# Side-chain replacements in a minibinder against CheD 2

The site on probable chemoreceptor glutamine deamidase CheD 2 from Anaeromyxobacter posed a problem of mixed chemistry. Its largely helical surface placed nonpolar residues such as P72, F75 and I118 among charged ones such as D68, R117 and R123. A binder had to cover the former while accommodating the latter.

Target sequence: MSLVTVGIGDLAVTGDPRAVIVTHGLGSCIALVAWDPGLRVGGMLHFQLPASALSPERALDAPGTFADTGIPLLFHRLYARGCRKEALVVKAAGGGSFNDRGGAFDIGRRNHAAMWRILRHARVAVVAEDVGGSRSRTVRLFLDSGRVTVQSGDQVAPL

Starting binder, 65 residues: DELLEAFQRFLEYISRETGVSFSVERDDRGRYRLVRRDKRGRITDSFSSRDLEEVQDWFYRVFFG

Co-folded model of the target and the binder:
Amino acid sequence: MSLVTVGIGDLAVTGDPRAVIVTHGLGSCIALVAWDPGLRVGGMLHFQLPASALSPERALDAPGTFADTGIPLLFHRLYARGCRKEALVVKAAGGGSFNDRGGAFDIGRRNHAAMWRILRHARVAVVAEDVGGSRSRTVRLFLDSGRVTVQSGDQVAPL
Amino acid sequence: DELLEAFQRFLEYISRETGVSFSVERDDRGRYRLVRRDKRGRITDSFSSRDLEEVQDWFYRVFFG
Repeated sequence: MSLVTVGIGDLAVTGDPRAVIVTHGLGSCIALVAWDPGLRVGGMLHFQLPASALSPERALDAPGTFADTGIPLLFHRLYARGCRKEALVVKAAGGGSFNDRGGAFDIGRRNHAAMWRILRHARVAVVAEDVGGSRSRTVRLFLDSGRVTVQSGDQVAPL
Repeated sequence: DELLEAFQRFLEYISRETGVSFSVERDDRGRYRLVRRDKRGRITDSFSSRDLEEVQDWFYRVFFG
């Protein structure tokens, strides 16, 4: 087993069947996960903010930070591995609104809306979500199967 | 126009990463025109609107295939 950790503003794509892609600490951030069952290639993006216009310089340095720059980049990297859009199974988790009441409590909702706006125009369906609420989440993608799990505290559930 | 410049910088980045050329310019009538070019520089897709958000939405429709 090989852990591939995705931090805030990062993404990873791999075809290694021994790999588990993991991201921790999803408060208002969203993990977007895509899996190609035919090619056994998977990817994960952990984005923090909905739009690159909020910080154009960060968009250049860390485009995975934003939905509008990170989501196209994730799919490009999957396509570079031979994946096709129609074959990708797409799931999302995060977007919570817990205890960030310092004027940022709606960032999770904004992230989720931005993700859906982008994916709708891209004609990409999201087949499963664990979004919203007030939970911190850890998301794992298992490359040996394409299984996705969401952990909150001691609870682990399939996505 | 700060929003246009941000989108232009993103398109430069994604063009370098993908090898597929995307660019956007504003004309003197206030329309934004997004252009996709192939490796030979030929325009394969374009879209114009006075609304930059519509141009961005069209980018996602084309970019993802």

None of these binders was made or assayed, so all structures and binding effects are predictions. Each step was compared with the baseline, the best design up to that point, and replacements were carried forward only where stated.

## Step 1: T18H+R61Y

Predicted binding deteriorated sharply after T18H+R61Y. Binder T18 in helix 1 had rested against target H76, while binder R61 in helix 2 lay near the similarly charged target R123. Removing that repulsion looked reasonable, but the variant could not be placed reliably, leaving the cause open.

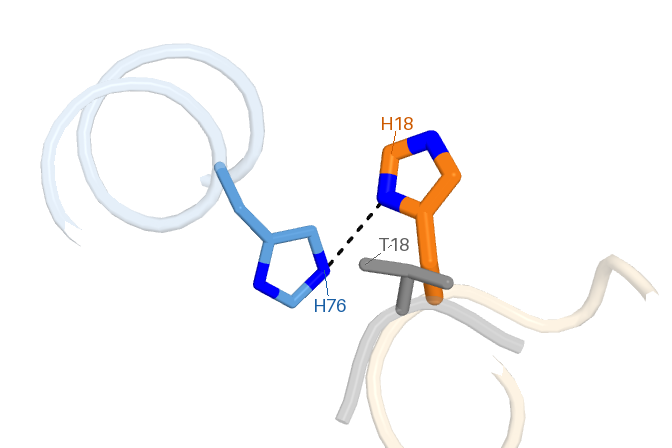
T18H beside target H76, with the old side chain gray, the new one orange and target residues blue. Each close-up shows one of several predicted models, with close polar atoms joined by dashes; the text counts only contacts that most of the models share.

## Step 2: F59M+F64I

As a result of F59M+F64I, computed affinity decreased. Binder F64, ending helix 2, had nestled among target I71, P72, F75, I118 and A122. Isoleucine lost I71 and I118, perhaps because its short, branched side chain reached less far. Binder M59 gave up a faint touch on target P72. Elsewhere, hydrogen bonds to target D68, H76 and K85 disappeared, although binder E17 gained a salt bridge to target R77.

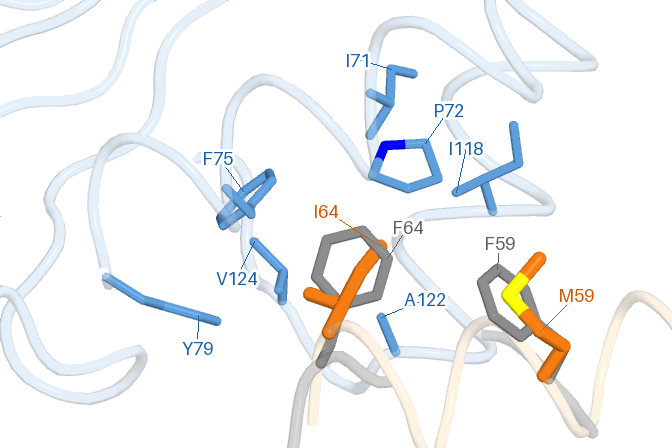
F64I and F59M with target I71, P72, F75, I118 and A122.

## Step 3: F63A+F64Y

Against the baseline, F63A+F64Y was predicted to bind far more weakly. No dependable complex emerged. Alanine removed the binder ring that had covered target P72 and H76, and tyrosine brought a hydroxyl to a position surrounded by nonpolar target residues. Either could have been costly.

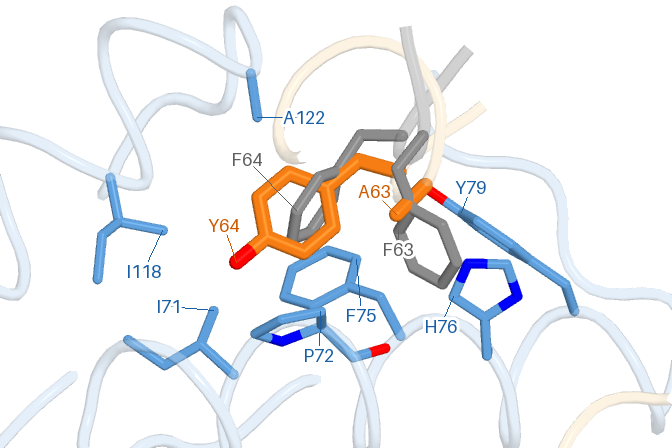
F64Y and F63A with target P72, F75, H76 and I118.

## Step 4: A6E+F10W

With A6E+F10W in place, the modelled binder held the target much more loosely. In helix 1, binder A6 had met target P56, and binder F10 had lain against target T69 and P72. Both replacements added bulk, and one added charge, so crowding was plausible, but the variant's placement was too uncertain to tell.

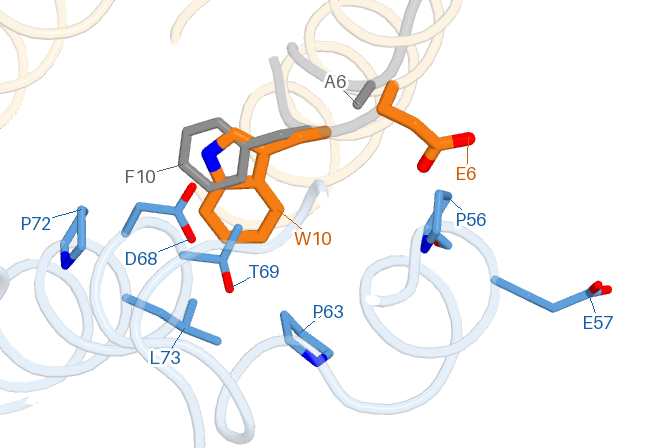
F10W and A6E with target P56, T69 and P72.

## Step 5: F10H+D57Q

Introducing F10H+D57Q greatly lowered predicted binding. Histidine offered target T69 and P72 a smaller, more polar ring. Glutamine removed the charge with which binder D57, in helix 2, had paired with target R117. Without a credible binding geometry, the effects could not be separated.

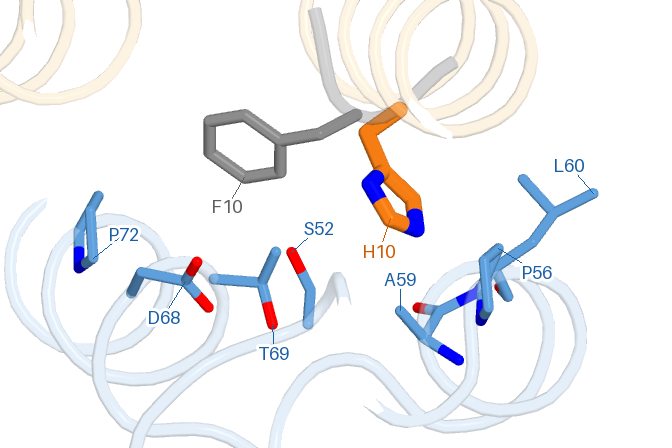
F10H with target D68, T69 and P72.

## Step 6: F63Y+G65N

Computed binding deteriorated severely after F63Y+G65N, and the binder had no reliable position. Tyrosine added a hydroxyl to the ring facing target P72 and H76. Asparagine enlarged the binder's terminal G65, whose backbone had hydrogen-bonded to target K85 and R123. Either location may have lacked room.

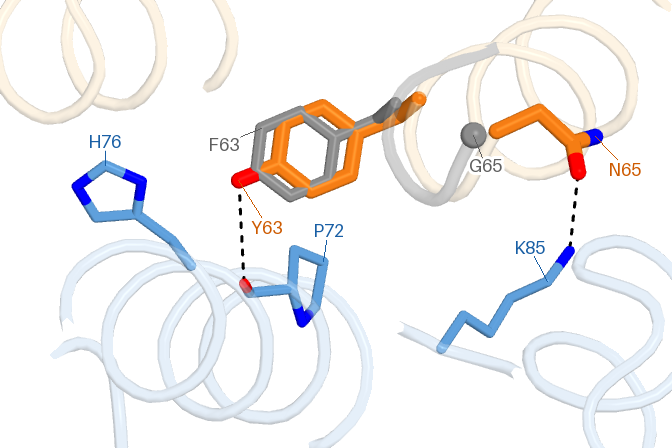
F63Y and G65N with target P72, H76 and K85.

## Step 7: L3A+Y60F

As a result of L3A+Y60F, predicted affinity increased greatly, and the variant became the baseline. Binder F60 in helix 2 kept the tyrosine's contacts with target D68, P72 and I118 but lost its hydrogen bond to the D68 backbone. That bond was evidently dispensable, perhaps because burying a hydroxyl carries its own cost.

Binder A3, like the leucine, only grazed target A53. Nearby, binder E2 and E5 gained contact with target P56 and binder A6 with target S52, while binder R9 left target L60. Helix 1 may have settled differently, so neither replacement could take sole credit.

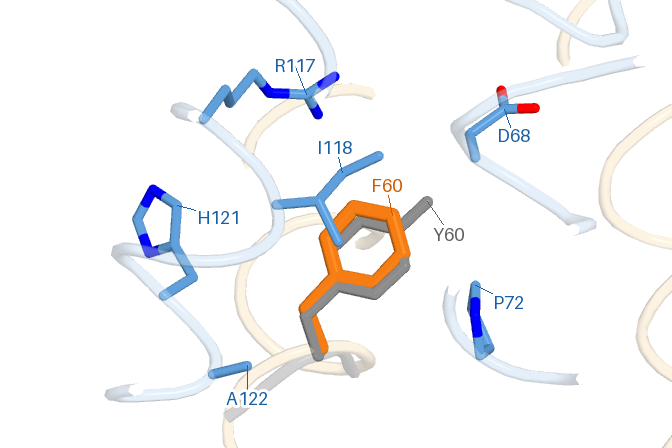
Y60F with target D68, P72 and I118.

## Step 8: A3G+F63K

Compared with the baseline, A3G+F63K was expected to bind much more weakly. Its placement was unresolved. Glycine could have loosened the start of helix 1, while lysine put a charge where the binder's ring had covered target P72 and H76.

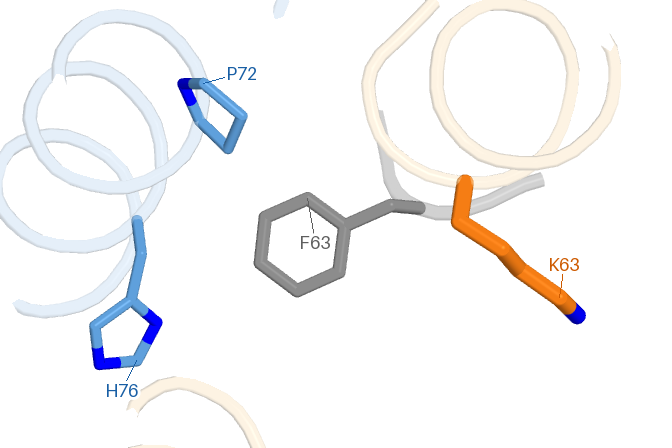
F63K with target P72 and H76, the variant laid onto the earlier design's pose.

## Step 9: E5Y+F64S

Once E5Y+F64S was introduced, the binder's predicted grip became far looser, with no trustworthy complex. Tyrosine put a bulky ring where binder E5 had met target P56. Small, polar serine probably left the nonpolar patch around target F75 and I118 uncovered.

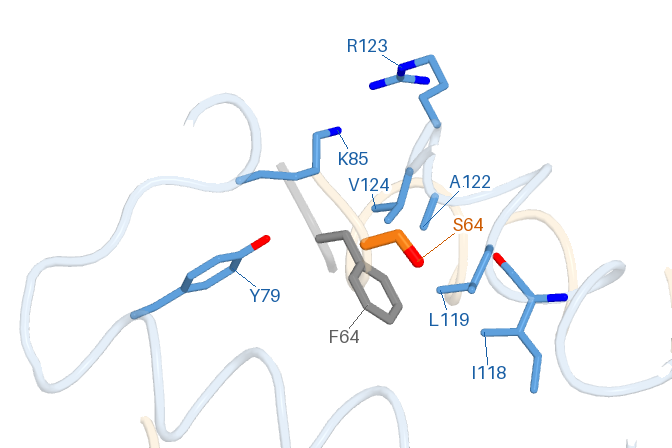
F64S with target Y79, I118 and A122, the variant laid onto the earlier design's pose.

## Step 10: D57N+F64M

Introducing D57N+F64M raised computed binding, and both replacements joined the baseline. Binder M64 retained the ring's nonpolar contacts, including target I71 and I118, and the backbone hydrogen bond to target Y79. A long, flexible chain may have fitted where isoleucine fell short.

Binder N57 traded the salt bridge to target R117 for a hydrogen bond and stayed against target H121, though without the aspartate's hydrogen bond there. Binder G65 lost its bond to target K85. These contacts did not explain the gain.

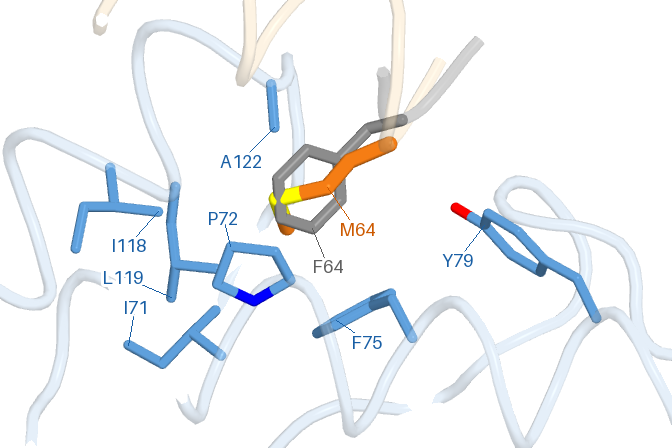
F64M with target I71, P72, F75, Y79, I118 and A122.

## Step 11: F22W+G65A

Predicted binding improved after F22W+G65A, and this pair was also kept. Binder position 22, in strand 1, had no lasting target contact with either ring. Binder A65 brushed target Y79 as well as K85, while binder M64 lost contact with target I118 and binder E53 lost packing against target R117. The interface offered no clear reason for the improvement.

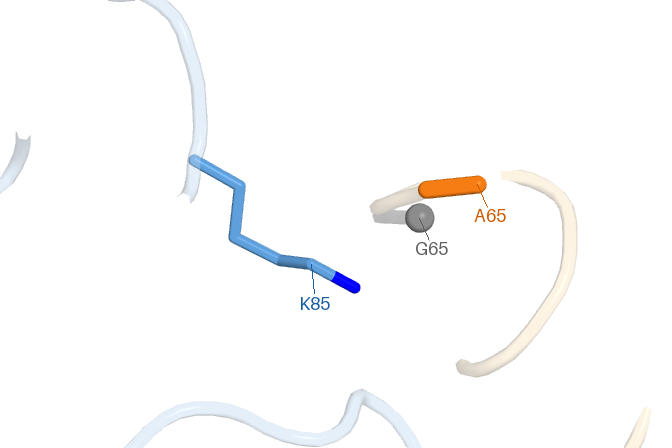
G65A beside target K85.

## Step 12: F10M+Y13Q

As a result of F10M+Y13Q, modelled affinity fell steeply. Binder F10 had spanned target P63, T69 and P72, whereas methionine met D68 and T69. Binder Q13 kept target L60 and P63 but lost the tyrosine's contact with L73 and hydrogen bond to R77. Helix 1 gained some contacts, yet binder E2 and E5 left target P56. The broad rings had probably helped seat this helix.

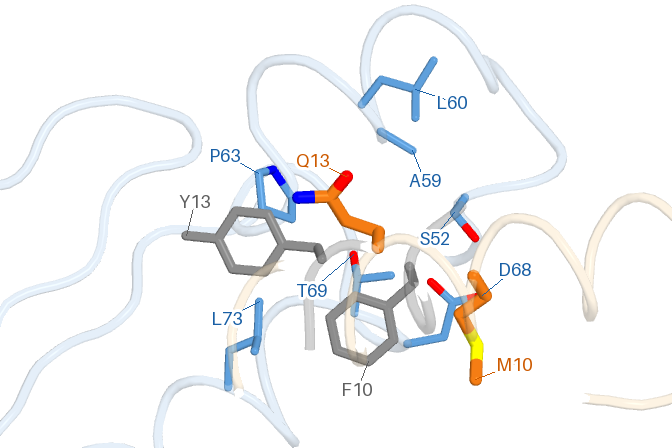
Y13Q and F10M with target L60, P63, D68, T69 and L73.

## Step 13: I14V+E53S

The I14V+E53S variant and the baseline were predicted to bind about equally. Binder V14 lost a marginal contact with target L73, and binder S53 in helix 2 lost the salt bridge to target R117. Neither interaction appeared essential, possibly because water competes well for surface charges.

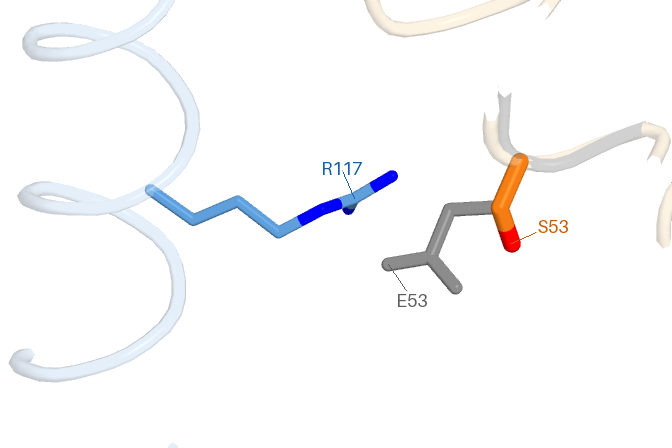
E53S beside target R117.

## Step 14: E17I+E53K

With E17I+E53K, the binder was expected to hold the target far more loosely, and it sat in a different pose. Binder E17 in helix 1 had lain against target L73 and H76 and formed a salt bridge with R77. Isoleucine instead met target L49, with a backbone hydrogen bond to target R58. Binder K53 made no lasting contact. Since the loss of E53 had been tolerated in step 13, the likelier causes were losing E17 or placing lysine near target R117.

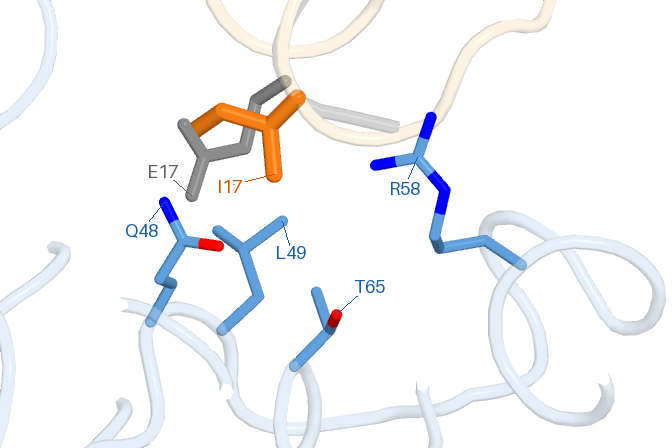
E17I with target L49 and R58, the old binder laid onto the new pose.

## Step 15: R9H+E12K

Introducing R9H+E12K left predicted binding about the same. Binder H9 kept target P56 and L60, exchanging target E57 for A59. Binder K12 lay against target L60 as glutamate had, suggesting that this contact relied on the carbon chain more than the charge.

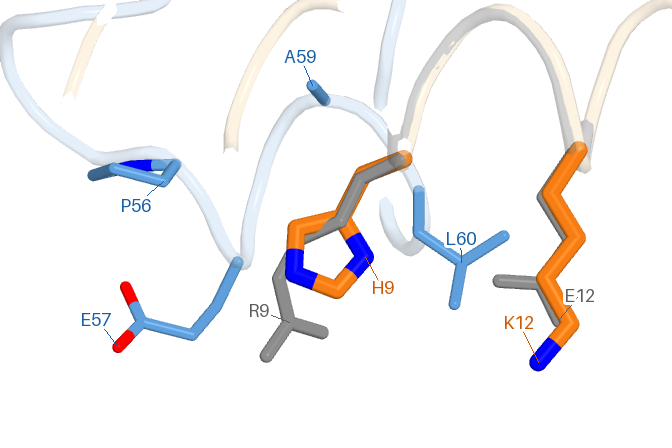
R9H and E12K with target P56, E57, A59 and L60.

## Step 16: E2A+R61S

Computed binding remained comparable after E2A+R61S. Binder A2 only skimmed target A53 and P56. Binder S61 removed the like charge near target R123 and lightly touched H121 and A122, while binder M64 regained target I118. Small gains and losses may have cancelled.

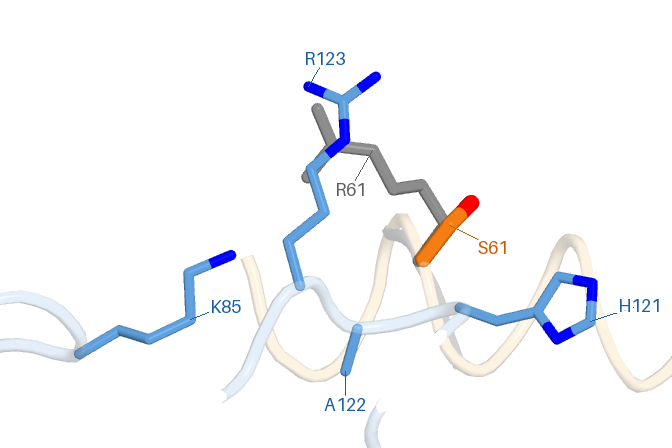
R61S with target H121, A122 and R123.

## What the target wants from a binder

The best design came from step 11 and carried L3A+F22W+D57N+Y60F+F64M+G65A. It was predicted to bind far better than the start, with a confidently modelled interface.

Final binder: DEALEAFQRFLEYISRETGVSWSVERDDRGRYRLVRRDKRGRITDSFSSRDLEEVQNWFFRVFMA

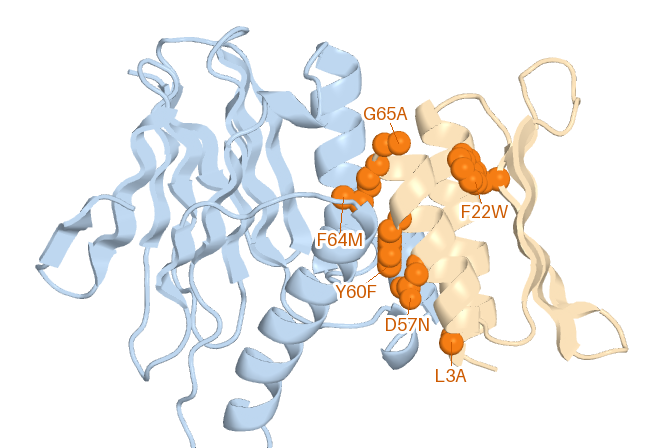
The final complex, with the target pale blue, the binder pale orange and side chains that differ from the start as orange spheres.

The predictions favored nonpolar coverage around target P72, supplied by binder F10, F60, F63 and M64. Phenylalanine suited binder positions 10, 60 and 63, and methionine suited 64. Binder Y13 and E17 combined nonpolar contact with polar bonds to target R77, while neutral N57 served beside target R117 and H121. Binder positions 2, 9, 12, 14, 53 and 61 tolerated the milder or peripheral changes in steps 13, 15 and 16.

The predictions disfavored replacing binder F10 or F63, putting short or hydroxyl-bearing side chains at 64, and combining loss of E17 with a positive charge at 53. Because every replacement was made in a pair, these preferences remained inferences.